Tuning a nanobody against an AsnC family transcriptional regulator

The target is a transcriptional regulator of the AsnC family, or possibly one domain of it: MSTCVFIQIRCRPGSTYRVAEEVALREIHSELYSTSGDYDLLMKLYIPSGKDIGVYINDNLLDIEGIERSLTTMTFKAF

The starting nanobody, numbered sequentially rather than by an antibody scheme: QVQLQESGGGLVQAGGSLRLSCAASAAKIDLYHMGWYRQAPGKERAAAAAATSDGRPYAADSVKGRFTISRDNAKNTVYLQMNSLKPEDTAVYYCAAFDKYDPNKRYWGQGTQVTVSS

The predicted pose of the binder on its target:
Amino acid sequence: MSTCVFIQIRCRPGSTYRVAEEVALREIHSELYSTSGDYDLLMKLYIPSGKDIGVYINDNLLDIEGIERSLTTMTFKAF
Amino acid sequence: QVQLQESGGGLVQAGGSLRLSCAASAAKIDLYHMGWYRQAPGKERAAAAAATSDGRPYAADSVKGRFTISRDNAKNTVYLQMNSLKPEDTAVYYCAAFDKYDPNKRYWGQGTQVTVSS
Repeated sequence: MSTCVFIQIRCRPGSTYRVAEEVALREIHSELYSTSGDYDLLMKLYIPSGKDIGVYINDNLLDIEGIERSLTTMTFKAF
Repeated sequence: QVQLQESGGGLVQAGGSLRLSCAASAAKIDLYHMGWYRQAPGKERAAAAAATSDGRPYAADSVKGRFTISRDNAKNTVYLQMNSLKPEDTAVYYCAAFDKYDPNKRYWGQGTQVTVSS
């Protein structure tokens, strides 16, 4: 069973579009939106069963140039 | 909405080369990021190589230096040149298009089988 998480991504100024393109090309997101506030992007994704969540995110997302920080929100139950 | 048809898959010996084609219809590929995604038996589908609508390429670490994506907007076709093939490259290869203005709009082809024998 995969785990649904939400990740807010803060991008270096001027890099948001490029970061969004990299996410899309890697096809790791379920949904991806630009957002207002302290973060620039909101991503919904499913982490495969048996994967360490932190390692998966690090290996698949955080090496994208232009990401300054991220905030991962784990989910427990969908209603 | 864009429709995609892959071709060029088949059986090839390890070390060999293969070129996949993805012909698009019903829309021009100028408006899409395009890519090749593969699913090996018992594994999840993963990116192999992709390019933005303006041609900036991406390749997964496992295929860097061996796979090259290219676009021919005049022929409305995307290609994947696969060199130095290994048995672990055996998978169904899917062509996909992503609307460059909405990354949530994705369109997939039916897939083409690539089998690399040792």

Every structure and binding outcome here is computed, and none has been measured.

1. The first variant is T52M, in the binder's CDR2 loop, where threonine rests against E21 and L25 of a target helix. The mutation is predicted to be severely damaging. No reliable bound arrangement emerges, perhaps because the longer methionine is hard to fit among its present neighbours. The starting design remains the running best.

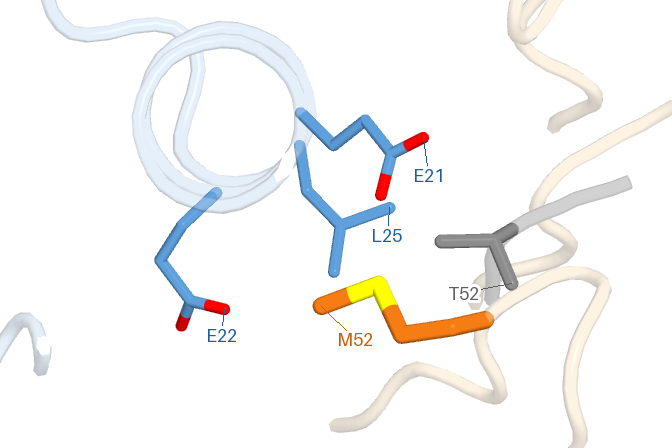
T52M beside target E21, E22 and L25, with the old side chain in gray, the new one in orange and target residues in blue. Only one of the repeated predictions is pictured each time, with dashes for its possible hydrogen bonds; the discussion ignores those that don't recur across predictions.

2. Next comes D30E+S53T+P103W. Binder D30 and S53 have no consistent contacts, while P103, in CDR3, touches target L32 and makes a backbone hydrogen bond to H29. The combination is predicted to be advantageous and becomes the running best. W103 keeps that bond and spreads across target Y17, A20, L32, Y33, S34 and L41. Covering this largely hydrophobic patch probably explains the gain, since binder E30 and T53 stay unengaged, although all three changed together.

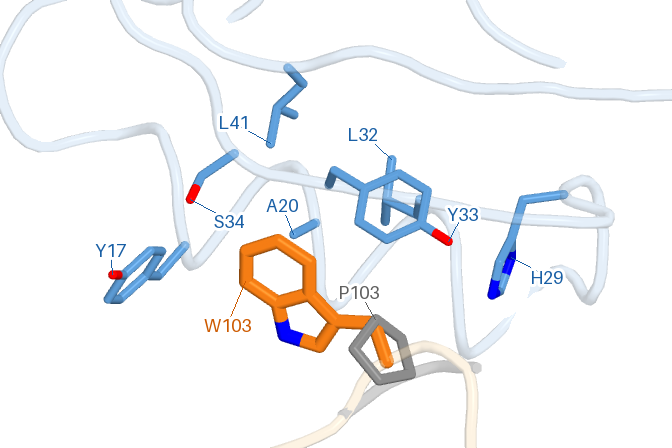
P103W among target Y17, A20, H29, L32, Y33, S34 and L41.

3. W103P restores proline in place of the tryptophan lying across that patch, leaving E30 and T53 in the binder. The predicted effect is heavily damaging, and the nanobody no longer settles into a clear position. This single mutation shows that the running best depends on W103, probably for the surface its rings bury.

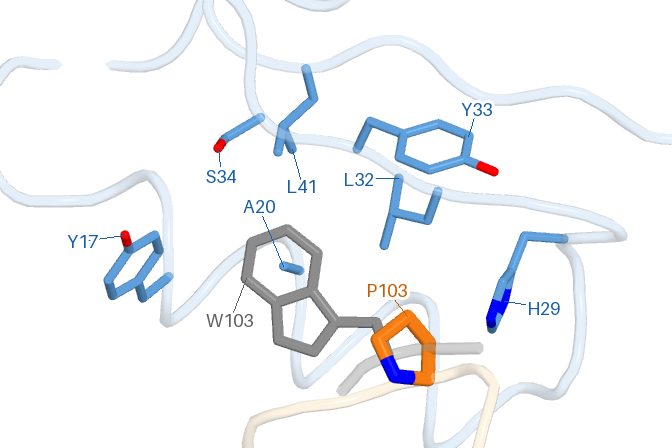
W103P overlaid on the earlier pose, near target Y17, A20, L32 and Y33.

4. T52V+N104S+R106P alters both loops. Binder T52 touches target L25, and N104 meets target E31 and hydrogen bonds to the L32 backbone. Binder R106 forms a salt bridge with target E27 and bonds to the backbones of H29 and S30. Together the mutations are predicted to be very damaging, leaving no convincing complex. Proline may distort CDR3 and serine may fall short of its partner, but their effects cannot be separated.

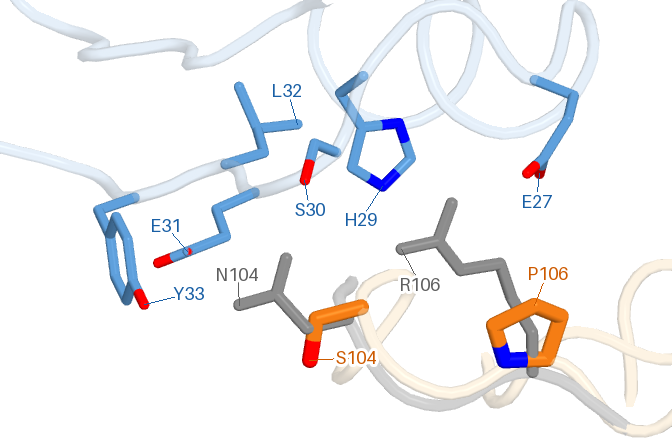
R106P+N104S overlaid on the earlier pose, near target E27, H29, S30, E31 and L32.

5. W103L+R106A shrinks both the tryptophan on the hydrophobic patch and the arginine paired with target E27. This is predicted to be strongly damaging. The model finds no dependable placement, plausibly because two CDR3 attachments are reduced at once, though either mutation could account for most of the loss.

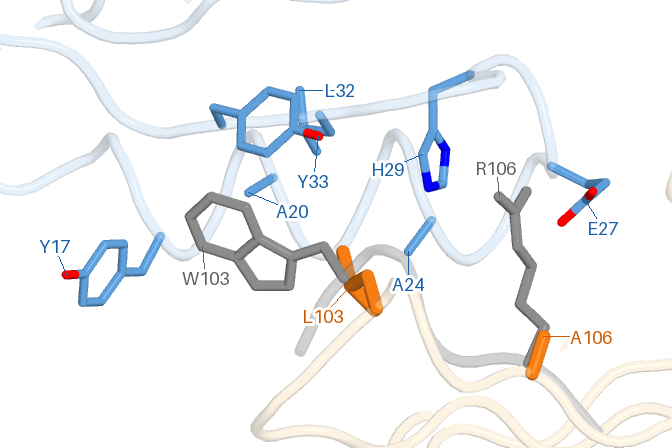
W103L+R106A overlaid on the earlier pose, near target Y17, A20, E27 and L32.

6. R106D reverses the charge of the binder residue that pairs with target E27. The prediction is that it is severely damaging, with no well-defined complex. An aspartate here would face a glutamate, so repulsion is a likely cause.

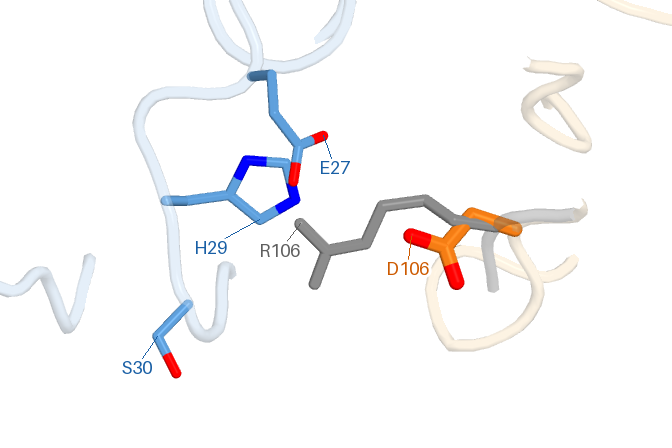
R106D overlaid on the earlier pose, near target E27, H29 and S30.

7. H33G removes a CDR1 side chain that leans on target E21 and L25. It is predicted to be advantageous and joins the running best. Glycine only grazes those residues, but binder T53 now hydrogen bonds to target E21 through both backbone and side chain. Removing the histidine seems to make room for this pairing. That apparently outweighs losing contacts with target R26 and S30 and bringing binder D54 near the like-charged E21.

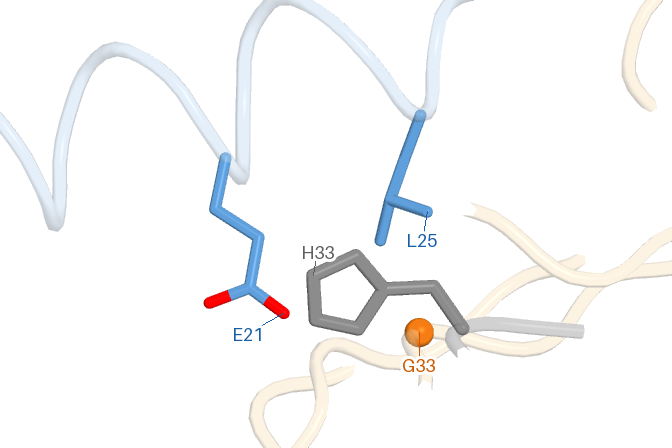
H33G beside target E21 and L25.

8. W103L+N104R replaces the tryptophan on the patch and the asparagine bonded to the target's L32 backbone. The pair is predicted to be highly damaging. L103 reaches only target A20, E21 and A24, and R104 finds no lasting partner. Both positions let go of the target's strand, which likely explains the loss.

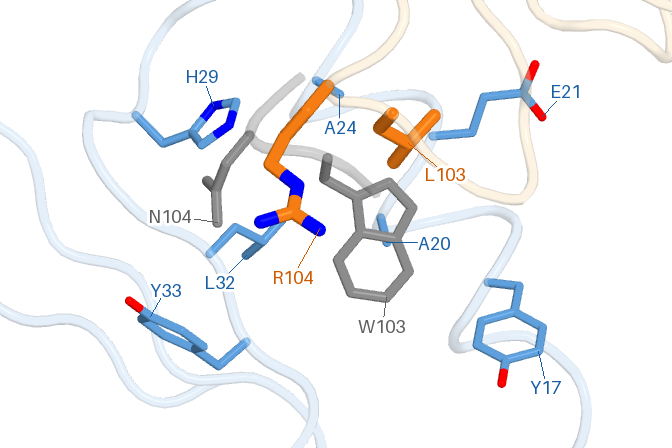
W103L+N104R with target Y17, A20, E21, A24, H29, L32 and Y33.

9. R56D+N104Y changes that same asparagine along with a CDR2 arginine, which forms salt bridges with target E21 and E22 while lying against R18. The result is predicted to be badly damaging, and no credible docking remains. Aspartate may be repelled by the glutamates, and tyrosine may be too bulky beside the strand, but neither idea is tested alone.

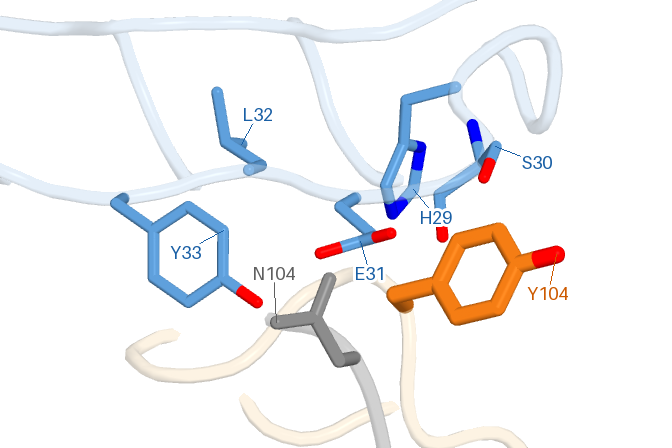
N104Y overlaid on the earlier pose, near target H29, S30, E31, L32 and Y33.

10. Y58I+F98V swaps two aromatic residues for smaller, branched ones. Binder Y58 lies against target R26, and F98 against target L25 and E27. The variant is predicted to be strongly damaging. I58 touches target E22, L25 and R26, while V98 keeps only L25, and binder R56 loses its salt bridge to E21. Valine may leave a gap, but the mixed contact changes do not clearly explain so large a drop.

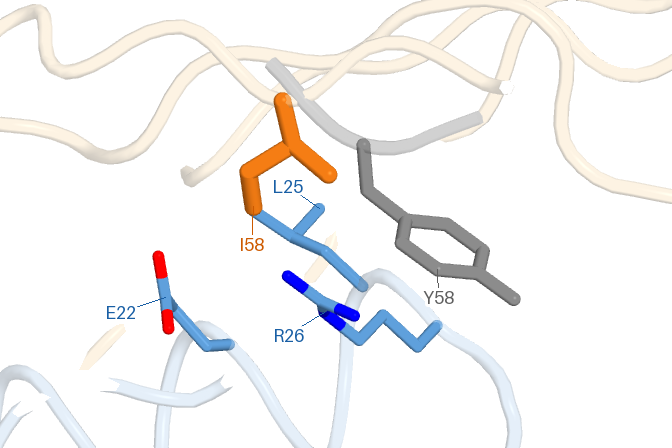
Y58I beside target E22, L25 and R26.

11. In T52M+F98L, the outgoing threonine touches target E21, E22 and L25, and the phenylalanine touches L25 and E27. These mutations are predicted to be advantageous, and both enter the running best. M52 rests on target E22 and L25, L98 fits against E21, A24 and L25, and binder R106 gains a bond to the target's A24 backbone. T52M alone was damaging in the starting design, so context matters. The smaller residues now at binder positions 33 and 98 may give methionine the room it needs.

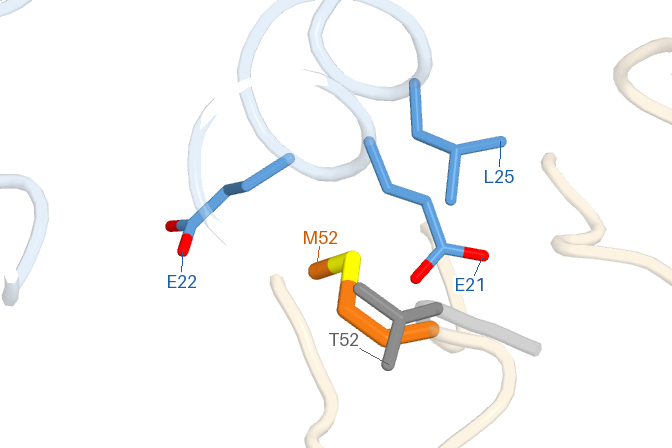
T52M beside target E21, E22 and L25.

12. L98P+W103P puts two prolines into CDR3, replacing the leucine on the target helix and the tryptophan on the patch. This is predicted to be deeply damaging. P98 retains only target L25, and P103 merely brushes A24, H29 and L32. Lost hydrophobic contact is the likely reason, perhaps compounded by a more constrained loop.

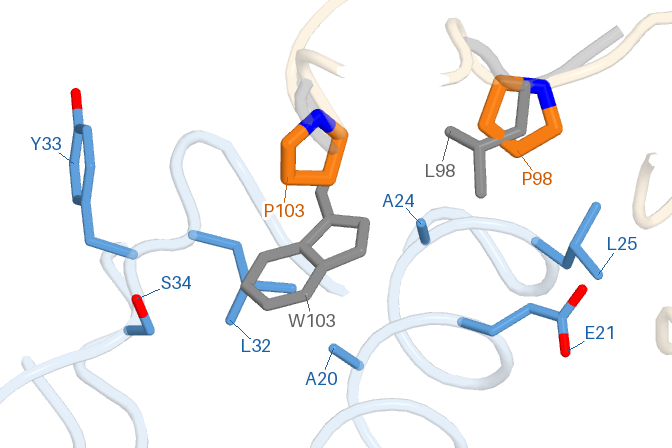
W103P+L98P near target A20, E21, A24, L25, L32 and Y33.

13. G33S+T53D changes the glycine that skims target E21 and L25 and the threonine that hydrogen bonds to E21. The predicted outcome is very damaging. S33 gains its own bond to target E21, but D53 keeps only the backbone bond, and binder R56 loses its salt bridge with target E22. Placing a carboxylate beside a glutamate probably costs more than the new bond returns, and serine may also crowd the site.

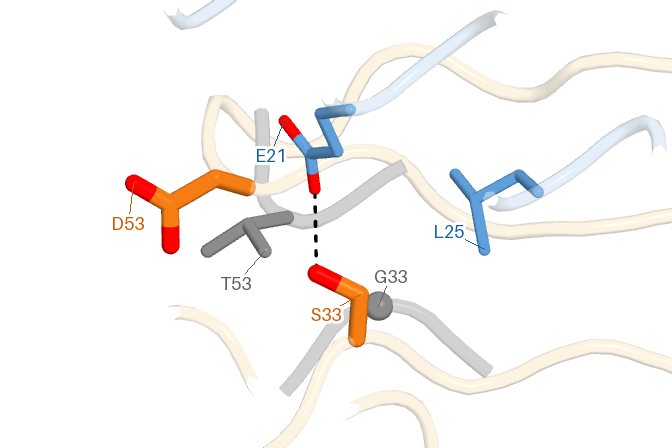
G33S+T53D beside target E21 and L25.

14. Y58I+R106Q replaces the tyrosine on target R26 and the arginine that engages target E27 and the A24 backbone. It is predicted to be severely damaging, with no trustworthy binding geometry. Both variants containing Y58I have fared poorly, which hints that the tyrosine matters, though each carries a second mutation.

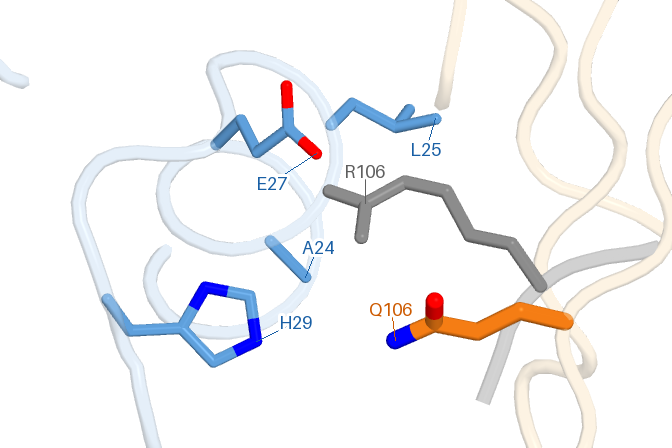
R106Q overlaid on the earlier pose, near target A24, L25, E27 and H29.

15. A51L+R106A enlarges an alanine that scarcely reaches target L25 and trims the arginine paired with target E27. The pair is predicted to be advantageous and becomes the running best. L51 still only grazes target L25, and A106 has no consistent contact, so the contacts do not explain the gain. Neither mutation can be credited alone, but the arginine's salt bridge is evidently dispensable in this setting.

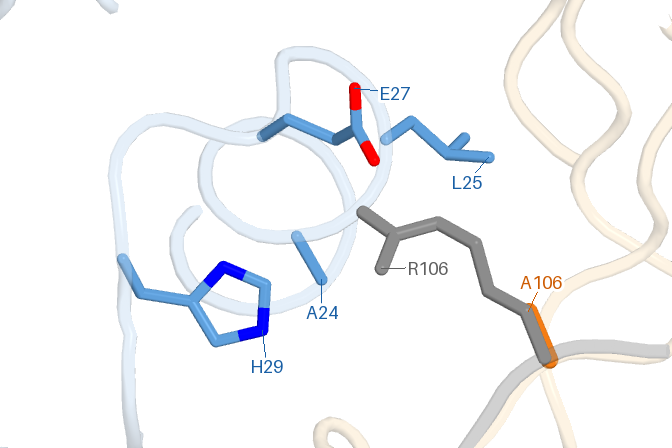
R106A beside target A24, L25, E27 and H29.

16. G33D+Y58W adds an acid at the glycine near target E21 and L25 and enlarges the ring against target R26. The combination is predicted to be heavily damaging, and the nanobody's placement becomes uncertain. Aspartate would bring bulk and negative charge close to target E21, a plausible cause, though the tryptophan may also fit poorly.

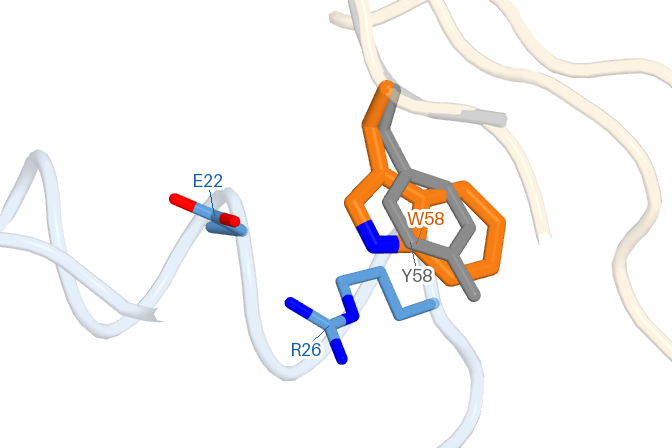
Y58W overlaid on the earlier pose, near target E22 and R26.

17. W103L now appears alone, replacing the rings that span target Y17, A20, L32, Y33, S34 and L41. It is predicted to be damaging. Leucine holds on to target Y17 and A20 but loses the strand contacts and the bond to H29, while binder K100 gains a backbone bond to Y17. Hydrophobic character alone seems insufficient without the size to bridge helix and strands.

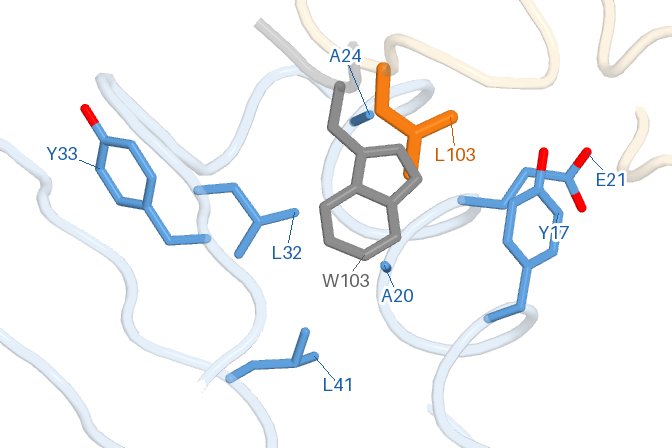
W103L near target Y17, A20, L32, Y33 and L41.

18. T53K+W103Q changes the threonine bonded to target E21 and the tryptophan covering the patch. This variant is predicted to be highly damaging and yields no reliable complex. Polar glutamine is probably a poor match for the patch. Lysine could in principle pair with target E21, but its own effect is unknown.

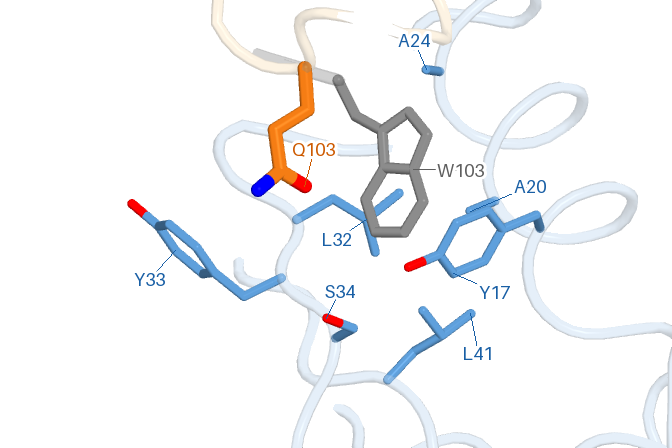
W103Q overlaid on the earlier pose, near target Y17, A20, L32, Y33 and L41.

19. G33K+R56L+L98I alters three residues facing the target helix: the glycine near E21 and L25, the arginine paired with E22, and the leucine on E21, A24 and L25. The trio is predicted to be severely damaging, with no clear bound position. Crowding by lysine, a lost salt bridge and isoleucine's different shape could each contribute.

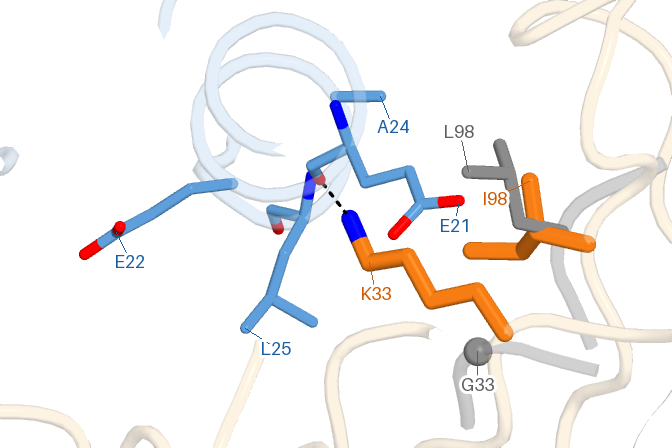
G33K+L98I beside target E21, E22, A24 and L25.

The overall best is variant 15, which carries D30E+H33G+A51L+T52M+S53T+F98L+P103W+R106A. It is predicted to be far better than the starting design, and its interface is modelled with confidence.

Its sequence: QVQLQESGGGLVQAGGSLRLSCAASAAKIELYGMGWYRQAPGKERAAAAALMTDGRPYAADSVKGRFTISRDNAKNTVYLQMNSLKPEDTAVYYCAALDKYDWNKAYWGQGTQVTVSS

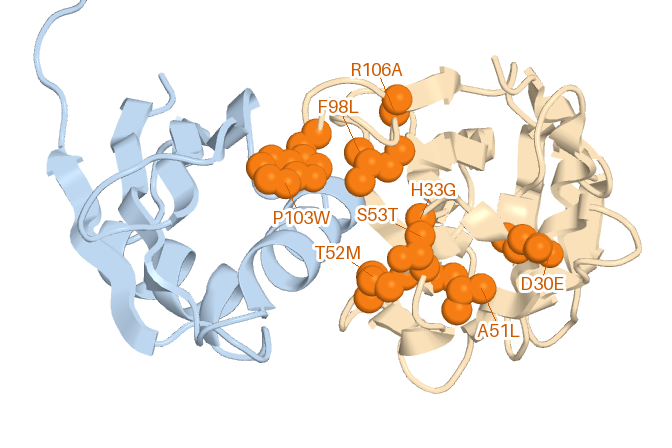
The final complex, with the target in pale blue, the binder in pale orange and side chains that differ from the start as orange spheres.

Above all, the predictions favor tryptophan at binder position 103, spanning target Y17 and A20 on the helix and L32, Y33, S34 and L41 on the strands. Proline and leucine each do worse as single mutations. Next door, the best design keeps N104 bonded to the target's L32 backbone, although that asparagine is only ever replaced alongside other residues.

Along the target helix, the predictions favor glycine at binder position 33, which appears to let the small, polar T53 hydrogen bond to target E21. In that setting they favor the hydrophobic pair M52 and L98 around target L25. Binder R56 supplies a positive charge for target E22, and the aromatic Y58 joins A47 against target R26. In the binder's framework, Y37 bonds to the target's L25 backbone and R45 pairs with target E27. Binder position 106 can be alanine, at least alongside L51.

The predictions disfavor variants that shrink W103, put proline at the CDR3 contact positions or add bulk at position 33. They also disfavor every variant with aspartate at binder position 33, 53, 56 or 106, though only R106D is tested alone. Those positions lie near target E21, E22 or E27, so the pattern suggests keeping negative charge away from these glutamates while covering the hydrophobic surface beside them.